# Shaping a nanobody against a plasmid stabilization protein

The target was a plasmid stabilization protein from Verrucomicrobiales. The site on it was mostly helical, with a short stretch of strand at one edge, and it mixed hydrophobic side chains with polar and charged ones.

Target sequence: MKSVYSEQFQAELCCVTGRYGLDGKDLSRRFVQAVESASLGVQQDPLRHRVFDGRVRRCLVRGFPYIIYYLVEGDLIYFGALLHSARHPEAYRQYFADL

Starting nanobody: QLQLVETGGGLVKPGGSLRLSCVVSGFGSGLLPIAWVRQAPGKELEWVSSIFPSGGKTYYEDSVKGRFTISTDNAKNTLYLQMSSLKPEDTAVYYCARQLSLEGLYDYWGQGTQVTVSS

Modelled complex:
């Protein structure tokens, strides 16, 4: 399986880590580690989480109010969005529209 | 522990080229950008270029656009900076660093490699 991260996912990760970093680098590192752990868990078992909507699956970032949205297509895992859990319930859809 | 090790610095004449390397260890695949940051003698740190780990989107400081190219080889966990058309003002210690924010916050740094552009 190959993993690809969308532009939004990568930008949001950097934005959130920067925001947490204002309170100290330890919080930023813990957030990054939590996202990496969630991403690795998906890579190890891509079908573990049931389909949430259409082909899109979701995974909570442990210890933080963030959700990873992804889909599995052939041998590819597409991590399409990283969003705060309080965001509009359909905010993720735009990051999967062209797939 | 993330570790970053730069190599490839040296002495080069104006107009010449160098390729810097940054070997990243301690992670399988990073999710944050890695940047090249430089410090000229007597000057502050200056961001040079960044690359995002997936999709390879790249960003450059204006003074190096068209002359420097950042790239990765994920199979080797290595980041490169290809420098061309080098000028004396490019003389600096070049660091690779993991970028925590687009505003220039970094949490892991390499030891740096010296680039000297002189006649």
């Amino acid at each position: 399986m190959k993993s690809v991260y969308s532009e939004q996912f990568q930008a949001e990760l950097c934005c959130v880590t920067g925001r947490y970093g204002l309170d100290g680098k330890d919080l930023s590192r813990r957030f990054v580690q939590a996202v990496e752990s969630a991403s690795l868990g998906v890579q190890q078992d891509p079908l573990r989480h049931r389909v949430f909507d259409g082909r899109v699956r979701r995974c909570l970032v442990r210890g933080f109010p963030y959700i990873i949205y992804y889909l599995v297509e052939g041998d590819l895992i597409y991590f399409g969005a990283l969003l705060h859990s309080a965001r509009h319930p359909e905010a993720y859809r735009q990051y999967f529209a062209d797939l | 522990q993330l570790q970053l090790v730069e190599t490839g610095g040296g002495l080069v004449k104006p107009g010449g080229s160098l390729r810097l390397s940054c070997v990243v260890s301690g992670f399988g695949s990073g999710l944050l950008p890695i940047a090249w940051v430089r410090q000229a003698p007597g000057k502050e740190l200056e961001w040079v270029s960044s690359i995002f780990p997936s999709g390879g989107k790249t960003y450059y400081e204006d003074s190096v656009k068209g002359r420097f190219t950042i790239s990765t080889d994920n199979a080797k966990n290595t980041l490169y900076l290809q420098m061309s058309s080098l000028k004396p003002e490019d003389t600096a210690v070049y660091y690779c660093a993991r970028q925590l924010s687009l505003e220039g916050l970094y949490d892991y740094w390499g030891q740096g490699t010296q680039v000297t552009v002189s006649s």

Every structure and binding outcome described here was predicted by computer, and none was measured. Each variant was made from the best design so far, called the baseline, and compared with it. Residues are numbered sequentially along each chain, without an antibody numbering scheme.

In the starting model, all three of the nanobody's binding loops met the target. CDR1 lay against target Leu13, Cys14 and Val32, among others. CDR2 reached target Tyr5, Glu7 and Gln10, while CDR3 ran past target Thr17 toward Lys25 and Arg29.

## The three loops against the helices

The first variant, L100D in CDR3, was predicted to bind far worse. Binder Leu100 had made a backbone hydrogen bond with target Thr17, but with aspartate there the nanobody could not be placed reliably. Aspartate has the same backbone, so the likely problem was its side chain, whose charge is costly to shield from water.

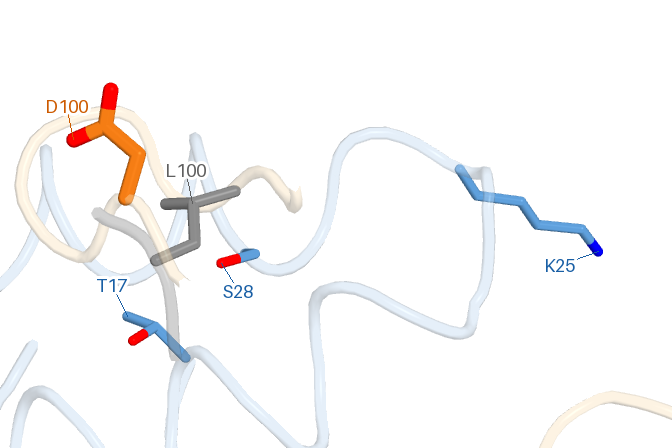
L100D beside target Thr17, Lys25 and Ser28, with the old side chain in gray, the new one in orange and target residues in blue. Dashes in these pictures mark polar contacts in a single prediction; the text follows the consensus of the predictions, so the two can differ.

With L32V in CDR1, the modelled interface deteriorated. Valine still touched target Leu13 and Val32, as leucine had, but binder Phe52 lost its contact with target Gln10. The shorter side chain may have made the nanobody sit differently to reach the same patch.

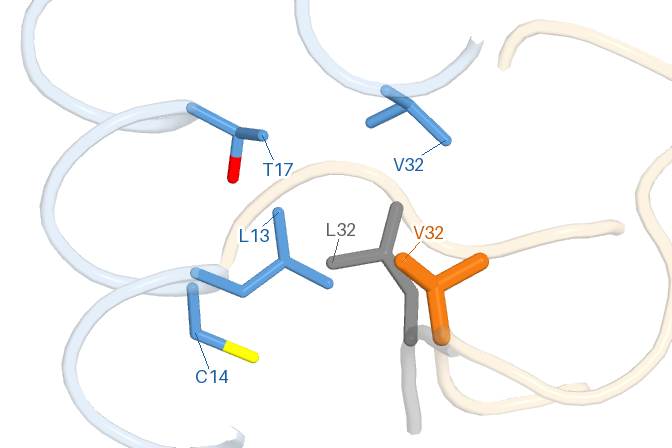
L32V among target Leu13, Cys14, Thr17 and Val32.

F52Q in CDR2 was predicted to be very harmful. The ring of binder Phe52 had rested against target Gln10, and the glutamine variant had no convincing bound arrangement. Although Gln10 has a polar tip, its carbon atoms offer a packing surface, which apparently called for a hydrophobic partner.

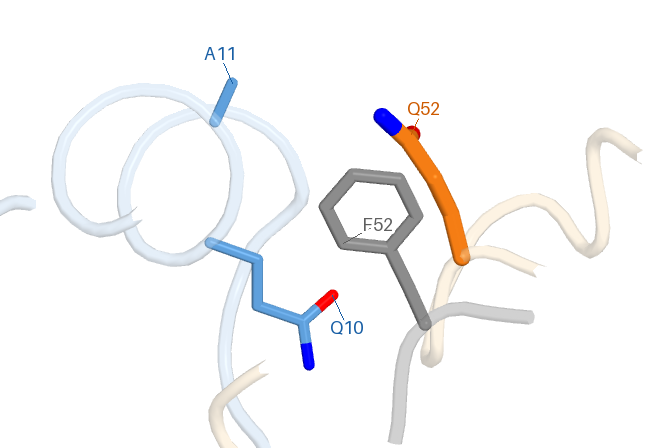
F52Q next to target Gln10 and Ala11.

Q99L in CDR3 made predicted binding much worse. Binder Gln99 had only grazed target Cys14, yet leucine left the whole complex uncertain. That faint contact did not explain so large an effect.

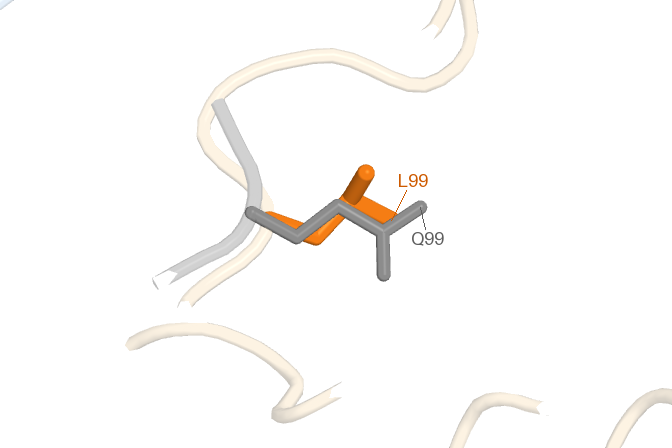
Q99L, with no target residue near enough to be drawn.

The modelled interface deteriorated sharply with D107W. Binder Asp107 had held target Arg29 through both a salt bridge and a backbone hydrogen bond, whereas the tryptophan variant found no dependable fit. Losing the complementary charge, adding a bulky ring, or both could have been responsible.

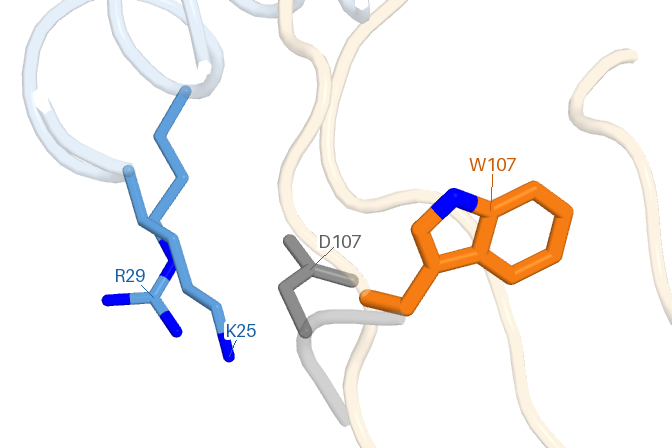
D107W laid onto the earlier design's pose, near target Lys25 and Arg29.

## Around the target's strand

The CDR2 variant G56S was predicted to bind worse. Binder Gly56 had made no lasting contact, and serine merely brushed target Glu7. Meanwhile, nearby binder Ser54 lost its packing against target Tyr5 and its hydrogen bonds with Tyr5 and Gln10. Glycine allows backbone shapes that other residues resist, so it may have helped the loop present Ser54.

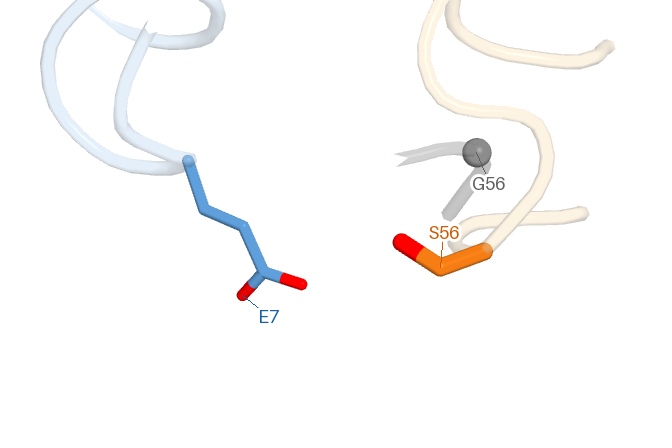
G56S alongside target Glu7.

L31R in CDR1 was predicted to do severe harm. Binder Leu31 had nestled among target Tyr5, Leu13, Val35 and Glu36, and arginine yielded no trustworthy complex. Glu36 offered a possible charge partner, but the rest of this patch was largely hydrophobic and probably a poor home for a long, charged side chain.

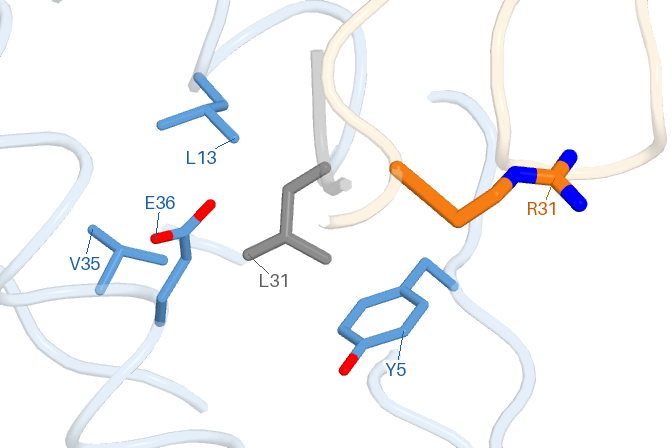
L31R laid onto the earlier design's pose, among target Tyr5, Leu13, Val35 and Glu36.

## The flanks of CDR3 and CDR1

Predicted binding worsened with S101D. Binder Ser101 had lightly touched target Cys14 and Gly18. Aspartate settled against Gly18, and binder Phe27 gained a contact with target Leu40. However, binder Leu31 lost target Leu13, and binder Leu100 exchanged its hydrogen bond to target Thr17 for packing. The new contacts seemed to come at the expense of more useful ones.

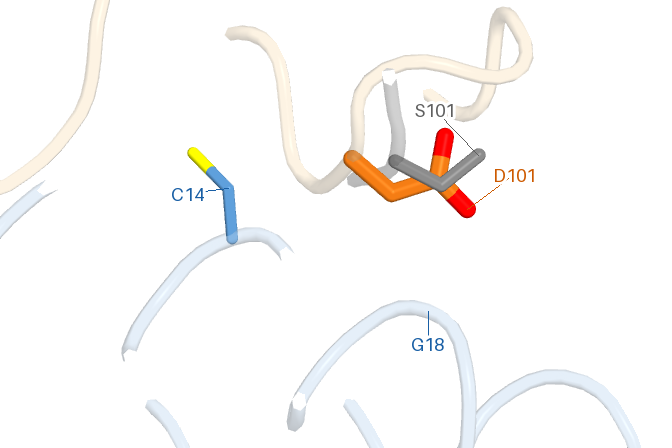
S101D beside target Cys14 and Gly18.

F27R in CDR1 left predicted binding about the same and was not kept. Where binder Phe27 had only skimmed target Glu36, arginine formed a salt bridge with it, lay against target Gln33 and hydrogen-bonded to target Ser37. Polar contacts must compete with water, which may be why these brought no net gain.

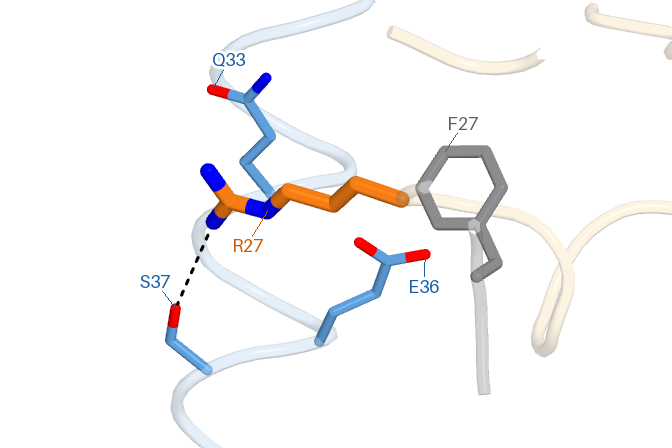
F27R with target Gln33, Glu36 and Ser37.

L102D in CDR3 was predicted to be harmful. Binder Leu102 had leaned on target Cys14, and with aspartate the nanobody's position became uncertain. A carboxylate was plausibly a poor match for the fairly nonpolar cysteine. The starting design remained the baseline.

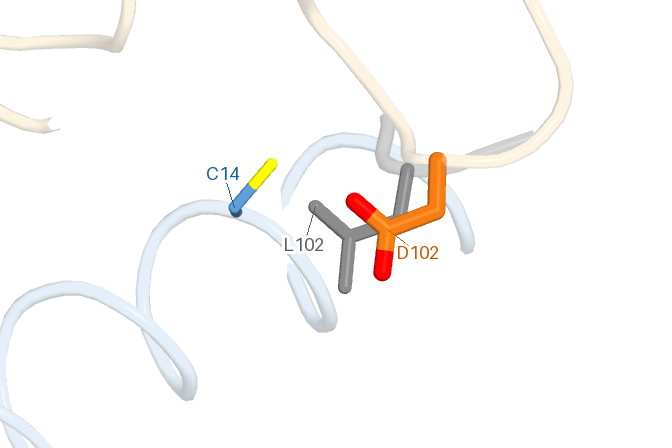
L102D laid onto the earlier design's pose, next to target Cys14.

## The helix from Gln10 to Thr17

L32Y was predicted to bind better and became the new baseline. Tyrosine kept leucine's contacts with target Leu13 and Val32, and added both packing and a hydrogen bond with target Thr17. Binder Leu100 now lay against target Thr17 and Val32, although it and binder Ser54 each lost a backbone hydrogen bond, and binder Leu102 left target Cys14. A long ring tipped with a hydroxyl appeared to suit this spot, where a hydrophobic patch bordered a polar threonine.

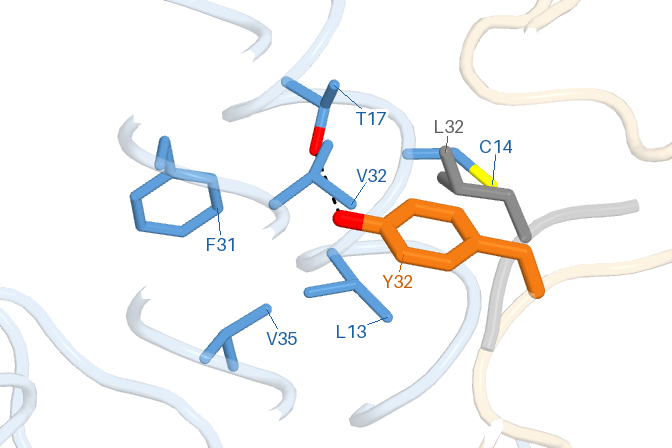
L32Y among target Leu13, Cys14, Thr17, Phe31, Val32 and Val35.

Adding P33F to that baseline made the modelled interface much worse. Binder Pro33 had sat against target Cys14, and no credible binding arrangement emerged with phenylalanine. The larger ring may have been too bulky, or CDR1 may have needed proline's rigidity.

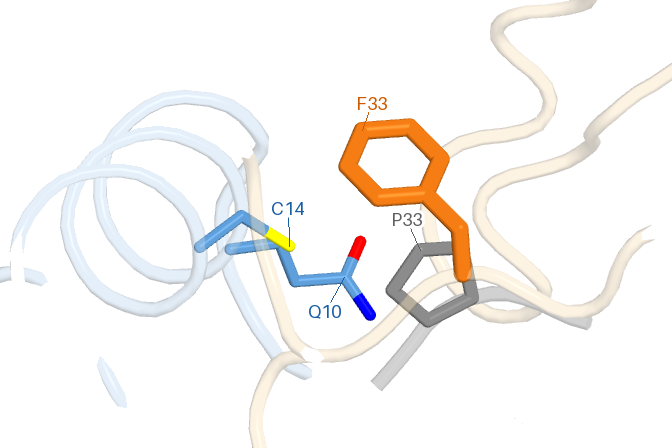
P33F laid onto the earlier design's pose, near target Gln10 and Cys14.

F52W was predicted to be harmless but no real help, so the baseline stood. Tryptophan preserved binder Phe52's contact with target Gln10 and also reached target Cys14. There seemed to be room for a larger aromatic group, but little reward for filling it.

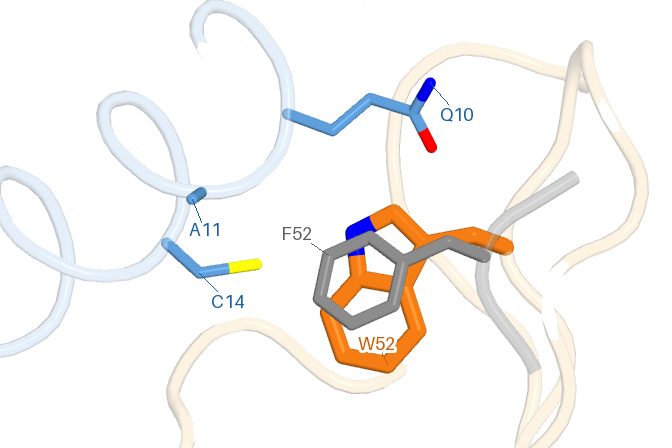
F52W beside target Gln10, Ala11 and Cys14.

## CDR1 along the helix from Val32 to Leu40

The modelled interface improved with F27G, which joined L32Y in the baseline. By this stage binder Phe27 rested on target Leu40, and glycine made no steady contact in its place. Instead, binder Ser29 gained packing and a hydrogen bond with target Glu36, and binder Ser54 recovered its backbone hydrogen bond with target Gln10. Binder Lys57 lost packing against target Glu7 but still formed their salt bridge. Removing the ring may have let CDR1 settle into a more favorable shape.

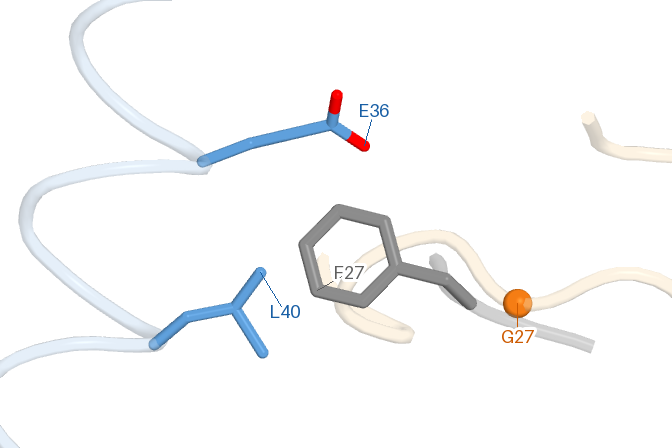
F27G near target Glu36 and Leu40.

Y32I was predicted to bind far worse than this new baseline. Isoleucine still touched target Leu13 and Val32, but lost tyrosine's packing and hydrogen bond with Thr17. Binder Leu31 also parted from target Ser39, and binder Leu100 from target Val32. Renewed CDR3 bonds to target Lys25 and Arg29 did not compensate. Together with the leucine and valine results, this suggested that reaching Thr17 set tyrosine apart.

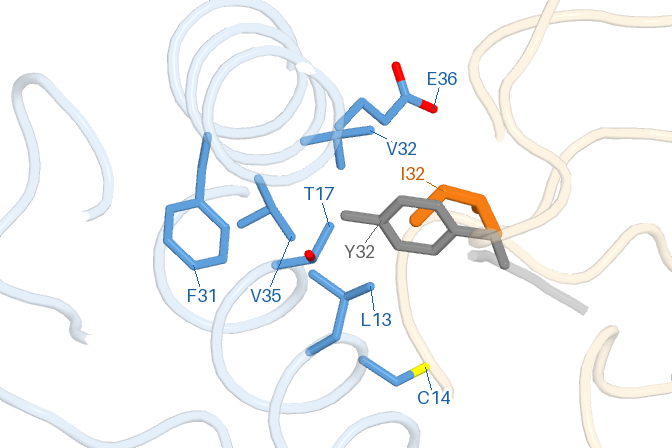
Y32I with nearby target residues, including Leu13, Thr17, Val32 and Glu36.

## CDR2 at Gln10 and CDR3 at Thr17

With F52L, predicted binding was essentially unchanged, and the baseline kept phenylalanine. Leucine covered target Gln10 as the ring had, while binder Ser54 picked up a contact with target Val4. Since tryptophan and leucine were tolerated and glutamine was not, hydrophobic character appeared to matter more here than an aromatic ring.

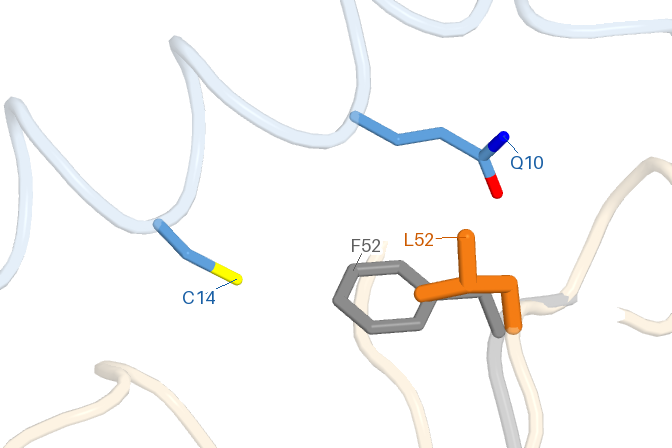
F52L next to target Gln10 and Cys14.

L100H was predicted to be highly harmful and was dropped. In the baseline, binder Leu100 pressed against target Thr17 and Val32, whereas the histidine variant had no well-defined placement. As with aspartate earlier, a more polar side chain seemed unable to stand in for leucine.

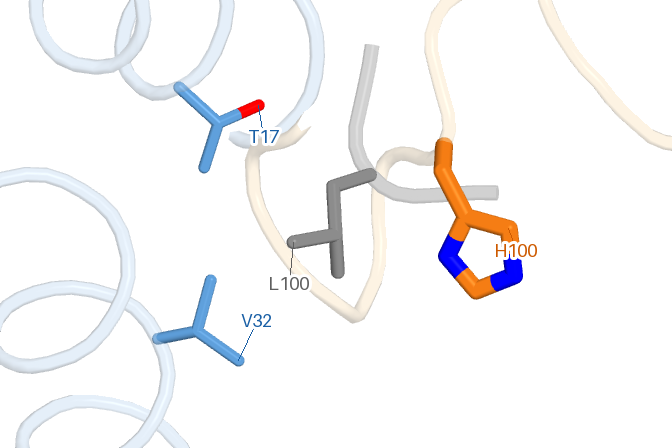
L100H beside target Thr17 and Val32.

## The interface as a whole

The best design was F27G+L32Y, which was predicted to bind far better than the starting nanobody, with a confidently modelled interface. Both edits lay in CDR1.

Final sequence: QLQLVETGGGLVKPGGSLRLSCVVSGGGSGLYPIAWVRQAPGKELEWVSSIFPSGGKTYYEDSVKGRFTISTDNAKNTLYLQMSSLKPEDTAVYYCARQLSLEGLYDYWGQGTQVTVSS

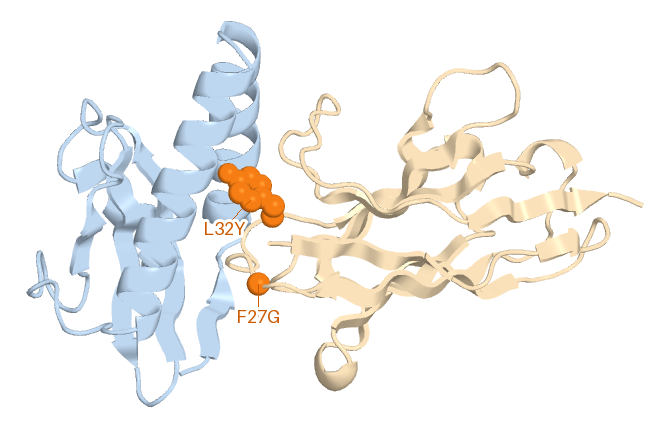
The final complex, with the target in pale blue, the nanobody in pale orange and the F27G+L32Y positions as orange spheres.

The predictions favored a hydrophobic center built from binder Leu31, Tyr32 and Leu100, covering target Tyr5, Leu13, Thr17, Val32 and Val35. Position 32 did best with tyrosine, which could both pack and hydrogen-bond to Thr17. Beside it, compact Pro33 suited target Cys14, and position 52 accepted phenylalanine, tryptophan or leucine against target Gln10. At position 27, glycine did best despite making no steady contact itself.

Polar contacts surrounded that center in the final model. Binder Ser54 bonded with target Tyr5 and Gln10, binder Lys57 paired with target Glu7, and binder Ser29 and Arg98 engaged target Glu36. None of these binder residues was edited, so their individual worth remained untested.

The predictions argued against the charged or polar replacements tried at binder positions 31, 52, 100 and 102, against valine or isoleucine at 32, and against bulky rings at 33 and 107. They also favored keeping Gly56, Gln99 and Ser101, however little these touched the target. Above all, they favored a binder that kept its hydrophobic contacts intact and extended them with a hydrogen bond to target Thr17.